Designing a nanobody against an ImmA/IrrE family metallo-endopeptidase

The target is an ImmA/IrrE family metallo-endopeptidase from Phycisphaerales: MALRYEEMTRTMLAEYGVRVRKWRTSMSGVAWQVTYHDGTVARLIEAPRPRGPMSAAVFLHEIGHHAIGFRTYSPRCLEEYHAWAFALEQMHRWDLNVTESVRRRMHASLSYAVHKALRRGLLNLPPELIPFRDPPAPRAPAPNTPAPKTLVP

The starting nanobody, numbered sequentially along its chain, is: QVQLVESGGGLVQAGGSLRLSCAASGRISISSAMGWFRQAPGKEREFVAVVIELFEATDYAHSVKGRFTISRDNAKNTVYLQMNSLKPEDTAVYYCAVWETSPVLSSFYYWGQGTQVTVSS

Here is the predicted structure of the unmutated complex.
Amino acid sequence: MALRYEEMTRTMLAEYGVRVRKWRTSMSGVAWQVTYHDGTVARLIEAPRPRGPMSAAVFLHEIGHHAIGFRTYSPRCLEEYHAWAFALEQMHRWDLNVTESVRRRMHASLSYAVHKALRRGLLNLPPELIPFRDPPAPRAPAPNTPAPKTLVP
Amino acid sequence: QVQLVESGGGLVQAGGSLRLSCAASGRISISSAMGWFRQAPGKEREFVAVVIELFEATDYAHSVKGRFTISRDNAKNTVYLQMNSLKPEDTAVYYCAVWETSPVLSSFYYWGQGTQVTVSS
Repeated sequence: MALRYEEMTRTMLAEYGVRVRKWRTSMSGVAWQVTYHDGTVARLIEAPRPRGPMSAAVFLHEIGHHAIGFRTYSPRCLEEYHAWAFALEQMHRWDLNVTESVRRRMHASLSYAVHKALRRGLLNLPPELIPFRDPPAPRAPAPNTPAPKTLVP
Repeated sequence: QVQLVESGGGLVQAGGSLRLSCAASGRISISSAMGWFRQAPGKEREFVAVVIELFEATDYAHSVKGRFTISRDNAKNTVYLQMNSLKPEDTAVYYCAVWETSPVLSSFYYWGQGTQVTVSS
């Protein structure tokens, strides 16, 4: 497993021409590109280093923005949908475990993007995003487990 | 090109059940939404249920949640709508749909021709 995450990381960065500005200690990321005056492009991310399912999903989501191309999809929530679709497809390609926690993170992330779009006046939600209109259902806590903190993407 | 063929509609008593099927021909992306819409006489077409294979995600219109279940048989490229506890308000033509959103091409649905569901009192 550890070698598979390392090989995936190296391969995905090379395949999409992406450079990591910073490996984050949090399970969050960002993707952007810089276009220089001579027309050359730098493709950049910050992401957690893939060491398990969650860090791999977040990393691949940021690669996904470069893979699909910025502004290829509109509105922004549809771009997020396709960036997460890319991440899932790559997790299957690399035989990585798509855990329930990863699926809940994707759902929460997409729900946040949908809510933002609706608040800003989106009238017609693409049907692909309908299942993500509401946040994921709360997990049933174990009887002796402290109440979880609310996570926001 | 995708063609969608619905079956399983008919006349049923209130409280009864029906199972609709939608067989798809052609290739459908696993990230595309597949689902059901319905249109009652004099009303606009409304969303009923959706499934997305890649995300293992489903959702339902408020009016059918808990009574209807959408499922997919990947081997048969077929989507099902199990409709239980049917009410006269569920009377409509039910359409199978596949939604594809493309920034290069206009967003559009592939639609089936529809199957009539009539729920009598």

Every structure and binding effect described here is computed, and none is measured.

1. What happens with p.Thr101Ser in CDR3, where threonine touches the target's Leu78 and hydrogen-bonds to its Glu128? The mutation is predicted to be advantageous, and this design becomes the parent, the best so far and the base for further mutations. Serine keeps a bond to Glu128 and adds one to the target's His82. Losing the methyl group may free the hydroxyl to reach both.

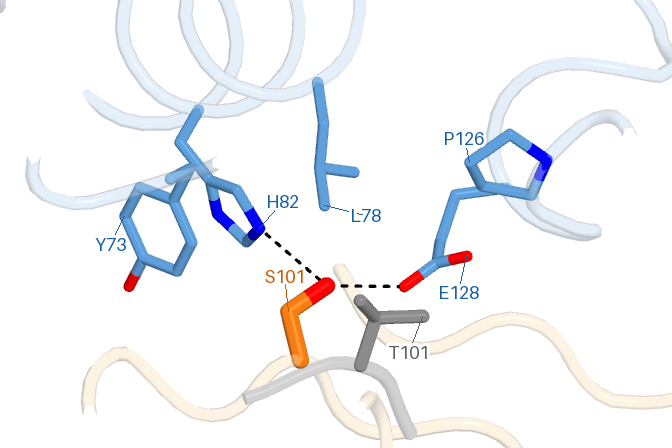
The p.Thr101Ser site with target Leu78, His82 and Glu128, showing the old side chain in gray, the new in orange and target residues in blue. Each close-up shows one of several predicted models, with close polar atoms joined by dashes; only those that persist from model to model count as bonds in the text.

2. Phe55 in CDR2 nestles among the target's Tyr81, Trp84, Ala85, Leu88, Leu110 and Phe132, its backbone bonded to target Arg103, so how does p.Phe55Trp fare? It is predicted to be tolerated, and the parent stays. Tryptophan reaches Met106 and hydrogen-bonds to Tyr81, but the backbone bond disappears, as does the salt bridge from binder Glu56 to Arg103. Gains and losses seem to cancel.

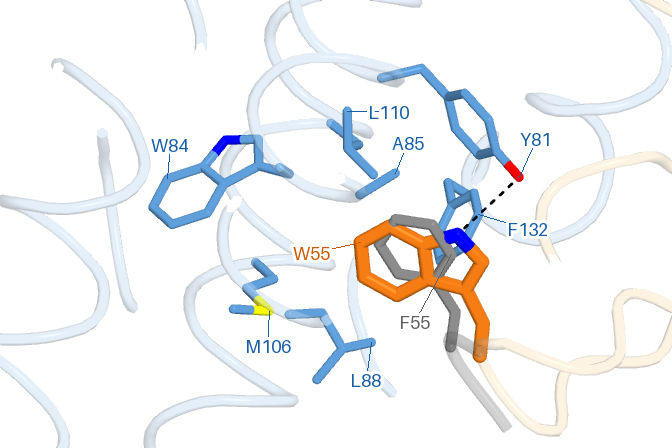
The p.Phe55Trp site with target Tyr81, Trp84, Met106 and Phe132.

3. What about p.Leu54Lys + p.Pro103Gln, given that CDR2's Leu54 lies against target Ala85, Leu88 and Glu89, and CDR3's Pro103 against target Thr72 and Tyr73? The pair is predicted to be severely damaging and is dropped. No reliable binding arrangement emerges. Lysine may bring charge onto a partly greasy patch, or glutamine may loosen the loop, but their effects cannot be separated.

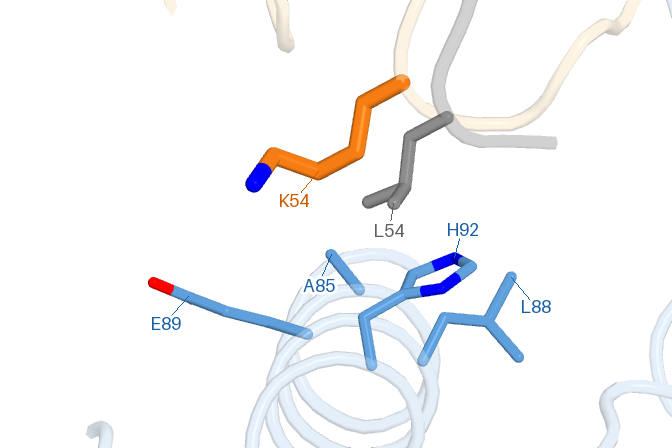
The p.Leu54Lys site with target Ala85, Leu88, Glu89 and His92.

4. In CDR3, Ser107 grazes the target's Leu78 and Glu128 while Tyr109 rests on its Pro127, so what does p.Ser107Ala + p.Tyr109Thr do? Little changes: the pair is predicted to be tolerated and is not kept. Neither new residue holds a lasting contact, which suggests that the old ones contribute little.

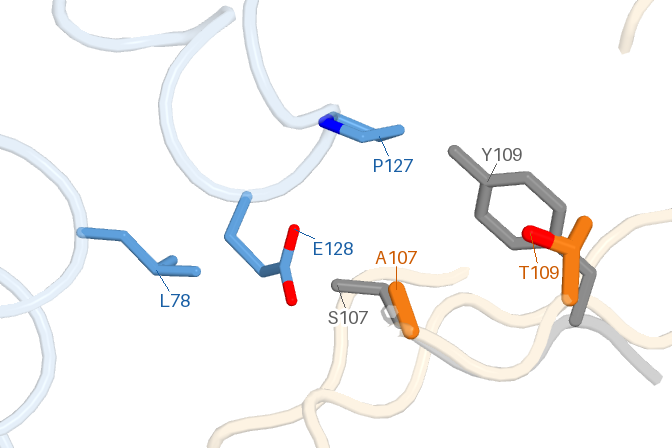
The p.Ser107Ala + p.Tyr109Thr sites with target Leu78, Pro127 and Glu128.

5. What follows from p.Ser31Arg + p.Val104Asn, when CDR1's Ser31 bonds through its backbone to target Tyr81 and CDR3's Val104 has no regular partner? This combination is predicted to be advantageous and becomes the parent. Arginine keeps the backbone bond, lies along target Ala85, hydrogen-bonds to His82 as binder Ser101 stops doing so, and forms a salt bridge with target Glu89. Asn104 finds no stable contact here, so charge pairing by arginine is the likelier cause, though this design does not isolate it.

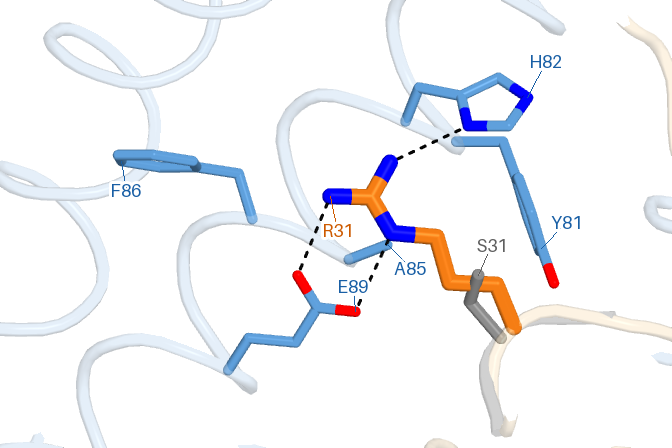
The p.Ser31Arg site with target Tyr81, His82, Ala85 and Glu89.

6. CDR2's Ile52 touches the target's Tyr81, Glu128 and Pro131, and Tyr109 still meets its Pro127, so where does p.Ile52Pro + p.Tyr109Phe lead? The result is predicted to be heavily damaging, and the parent stands. The complex cannot be modelled with confidence. Since position 109 has already accepted threonine, suspicion falls on proline, which restricts the backbone and could distort CDR2.

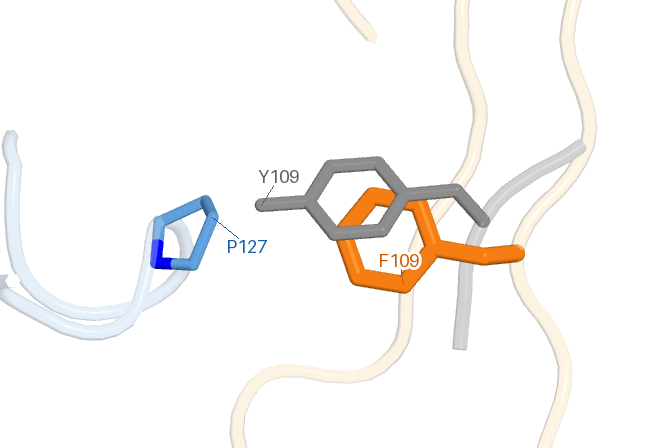
The p.Tyr109Phe mutation laid onto the parent's pose, beside target Pro127.

7. How does the interface respond to p.Ala33Tyr in CDR1, where alanine only brushes target Glu128? Even alone, the mutation is predicted to be severely damaging, and it is discarded. No dependable pose remains. A large ring probably has no room here, so light contact need not mean spare space.

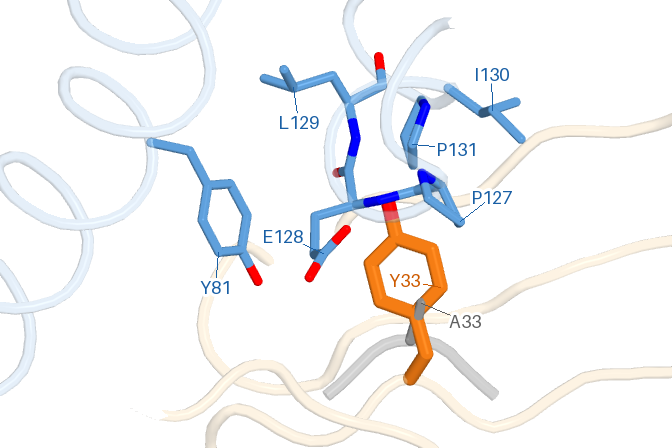
The p.Ala33Tyr site with target Tyr81, Pro127, Glu128 and Pro131.

8. In the parent, CDR3's Trp99 leans on the target's Pro127 and Glu128, so what comes of p.Trp99His? Histidine is predicted to be advantageous and is carried into a new parent. It keeps this packing and hydrogen-bonds to Glu128. Binder Ala33 settles against the same residues and Ser101 regains target His82, although Leu54 loses its backbone bond to target Arg103. A compact polar ring may let its neighbours fit more closely.

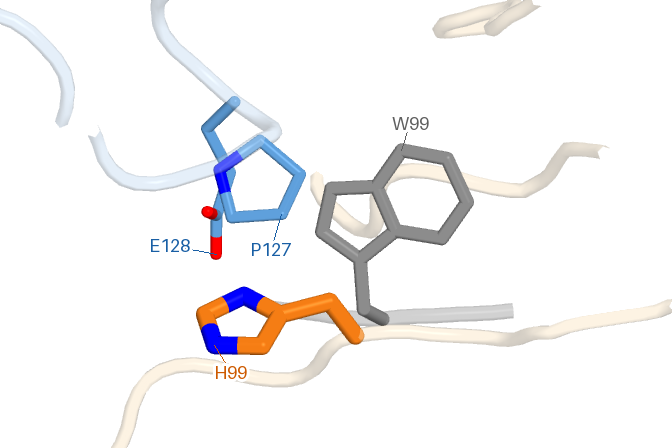
The p.Trp99His site with target Pro127 and Glu128.

9. With His99 now touching target Pro127 and bonded to Glu128, what does p.His99Tyr bring? It is predicted to be damaging, so histidine stays. Tyrosine extends to target Pro126 but loses the Glu128 bond, and binder Ser101 lets go of His82. The polar network appears to matter more than extra surface.

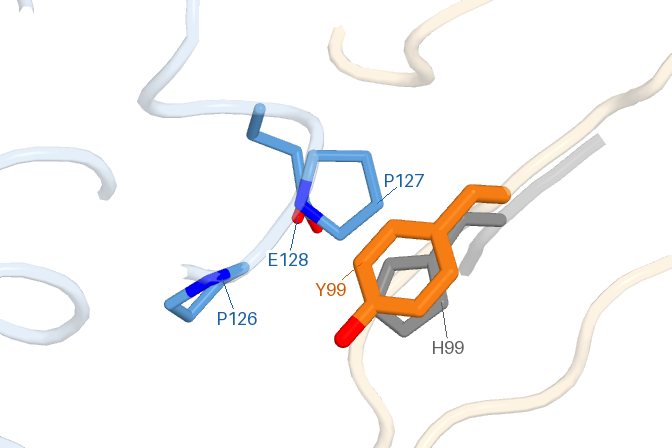
The p.His99Tyr site with target Pro126, Pro127 and Glu128.

10. What is the effect of p.Tyr109Trp, at the CDR3 position resting on target Pro127? The larger ring is predicted to be tolerated, leaving the parent in place. It touches the same proline and gains no partner, as might be expected at the edge of an interface.

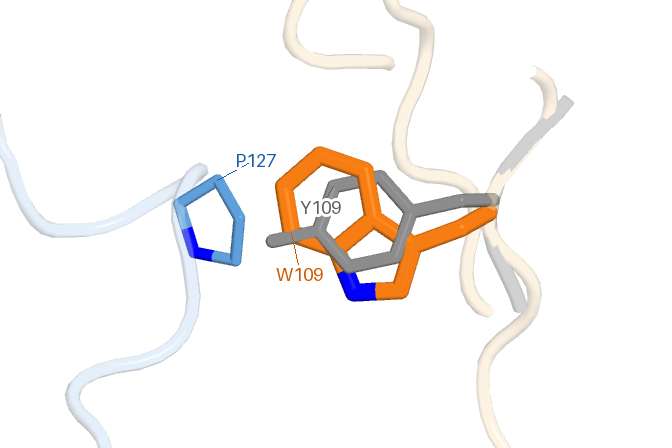
The p.Tyr109Trp site with target Pro127.

11. CDR3's Ser102 scarcely reaches target Tyr73, so what does p.Ser102Arg do? The mutation is predicted to be neutral and is not retained. Arginine likewise only skims Tyr73, and its charge apparently finds nothing to pair with.

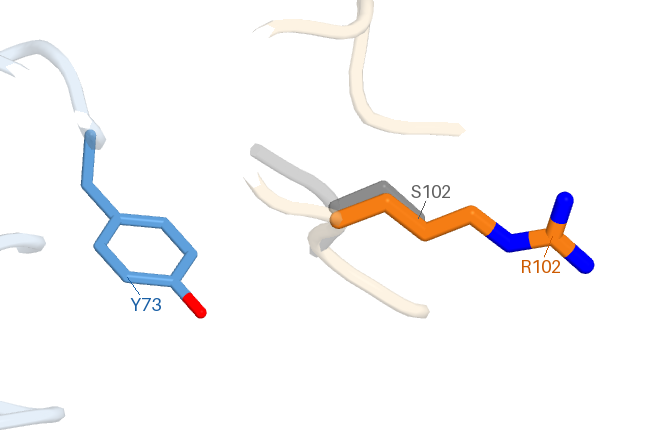
The p.Ser102Arg site with target Tyr73.

12. And p.Ile30Ser in CDR1, where isoleucine makes glancing contact with target Glu89? Serine is predicted to be tolerated, without displacing the parent. Its contact is equally faint, suggesting a minor role for this side chain. A backbone bond that binder Asn104 has by now formed with target Thr72 disappears at no evident cost.

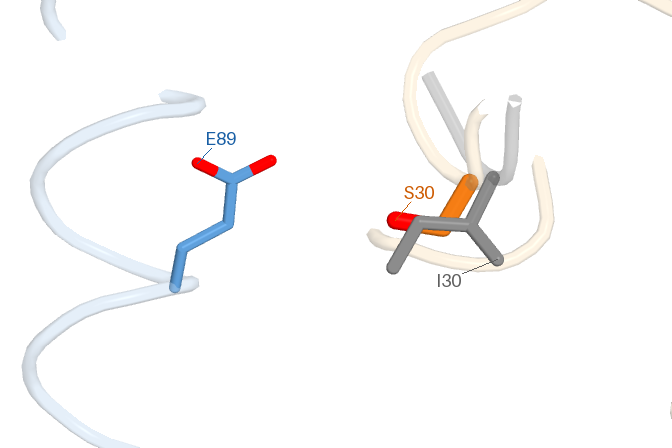
The p.Ile30Ser site with target Glu89.

13. What results from p.Met34Val + p.Ile52Val, given that CDR1's Met34 has no lasting target contact and Ile52 meets target Tyr81, Glu128 and Pro131? Both together are predicted to be tolerated, and the parent is unchanged. Val34 stays clear of the target and Val52 keeps isoleucine's partners, so a shorter branched side chain seems sufficient at 52.

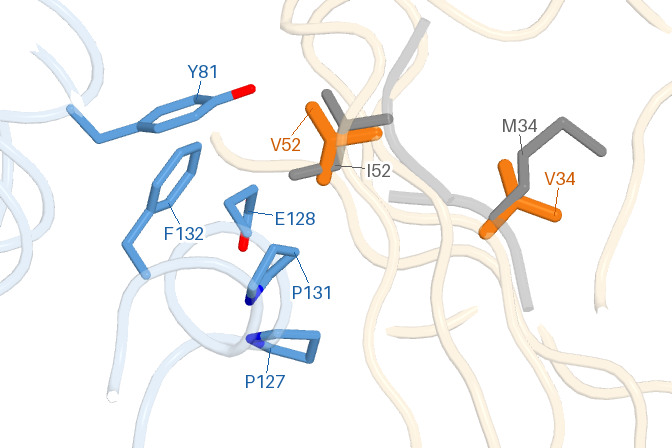
The p.Met34Val + p.Ile52Val sites with target Tyr81, Glu128 and Pro131.

14. Arg31 engages the target's His82 and Glu89 and Phe55 fills the pocket around its Trp84, so how does p.Arg31Thr + p.Phe55Tyr compare? The pair is predicted to be damaging and is set aside. Tyrosine keeps the packing and bonds to the backbone of target Tyr81 and Ala85, while threonine gives up the salt bridge and the His82 bond. Those losses may explain the result, though burying tyrosine's hydroxyl could also carry a cost.

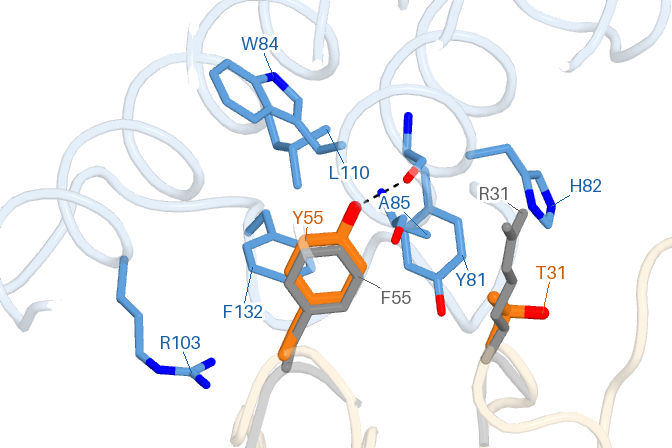
The p.Arg31Thr + p.Phe55Tyr sites with target Tyr81, His82, Trp84 and Ala85.

15. What does p.Phe55Leu do alone, replacing the ring that touches target Tyr81, Trp84, Ala85, Leu88 and Phe132? Leucine is predicted to be damaging, and phenylalanine remains. The new side chain reaches Met106 but loses Trp84 and Ala85. Being hydrophobic is apparently not enough, and a broad ring seems to fill this pocket better.

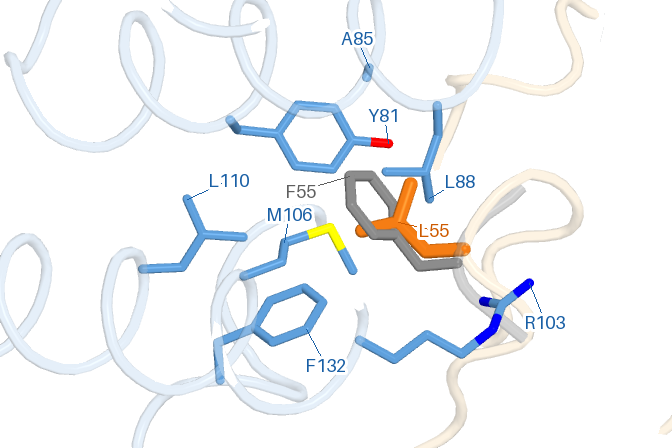
The p.Phe55Leu site with target Tyr81, Ala85, Leu88, Met106 and Phe132.

16. What about p.Arg31Ser + p.Phe55Leu, changing both the partner of target His82 and Glu89 and the ring against target Trp84? This design is predicted to be strongly damaging and is not adopted. Leucine sits as before, serine keeps only the backbone bond to Tyr81, and binder Ser101 slips off target Leu78. The drop exceeds that for leucine alone, supporting a contribution from Arg31 itself.

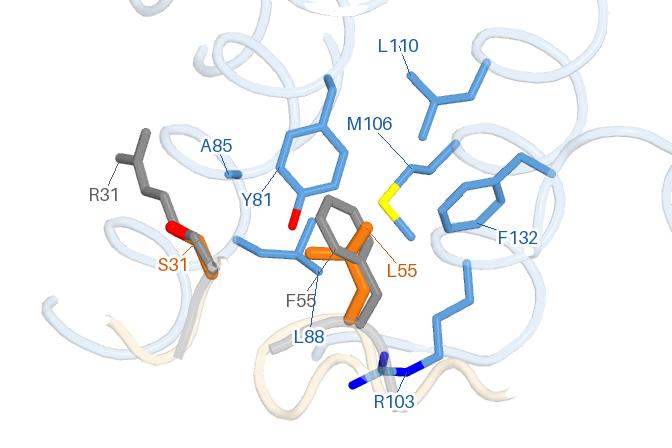
The p.Phe55Leu site in p.Arg31Ser + p.Phe55Leu, with target Tyr81, Leu88 and Phe132.

17. Leu54 covers the target's Ala85, Leu88 and Glu89 beside the pocket holding Phe55, so what happens with p.Leu54Ala + p.Phe55Pro? The pair is predicted to be severely damaging, and the parent is kept. Alanine makes only a backbone bond to target Tyr81, and proline touches Leu88, Met106 and Phe132 but loses Tyr81, Trp84 and Ala85. Binder Glu56 also loses its salt bridge to target Arg103. Lost packing and an altered loop probably both contribute.

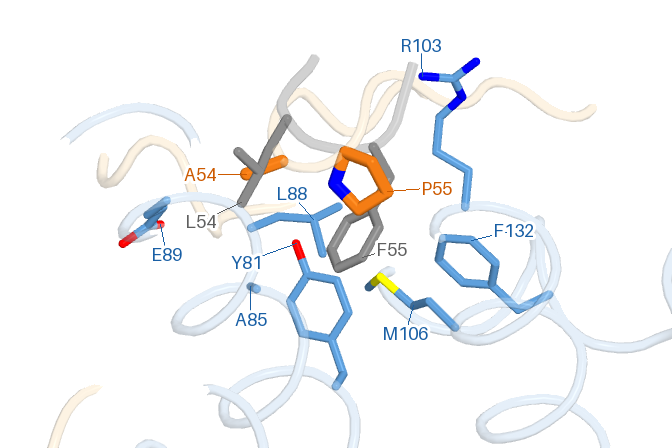
The p.Leu54Ala + p.Phe55Pro sites with target Tyr81, Leu88, Arg103 and Phe132.

The best design overall is design 8, which carries p.Ser31Arg + p.Trp99His + p.Thr101Ser + p.Val104Asn. It has a confidently modelled interface and is predicted to bind far better than the starting nanobody.

Its sequence is: QVQLVESGGGLVQAGGSLRLSCAASGRISIRSAMGWFRQAPGKEREFVAVVIELFEATDYAHSVKGRFTISRDNAKNTVYLQMNSLKPEDTAVYYCAVHESSPNLSSFYYWGQGTQVTVSS

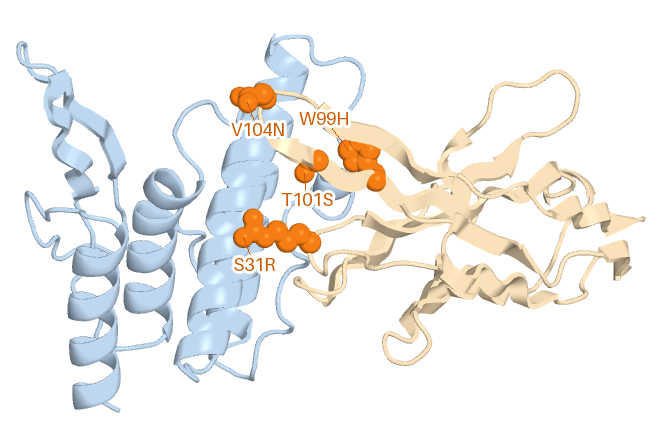
The whole final complex, with the target pale blue, the binder pale orange and side chains that differ from the start as orange spheres.

What does this target want from a binder? The predictions favor an aromatic ring at binder position 55, phenylalanine or tryptophan, in the pocket lined by target Tyr81, Trp84, Leu88 and Phe132. Beside it they favor leucine at 54 and isoleucine or valine at 52. Around this core they favor well-placed polar groups: Arg31 for the target's Glu89 and His82, His99 for its Glu128, and Ser101 for both His82 and Glu128. Binder Glu56 and Asp59 form modelled salt bridges with target Arg103 and Arg133, though neither is mutated here.

Binder positions 30, 102, 107 and 109 appear permissive, with no predicted gain from the substitutions tried. The predictions argue against bulk at 33, tyrosine at 99, leucine at 55 and trading Arg31 for a short side chain. Proline at 52 or 55 and lysine or alanine at 54 also look risky, although each appears only alongside another mutation.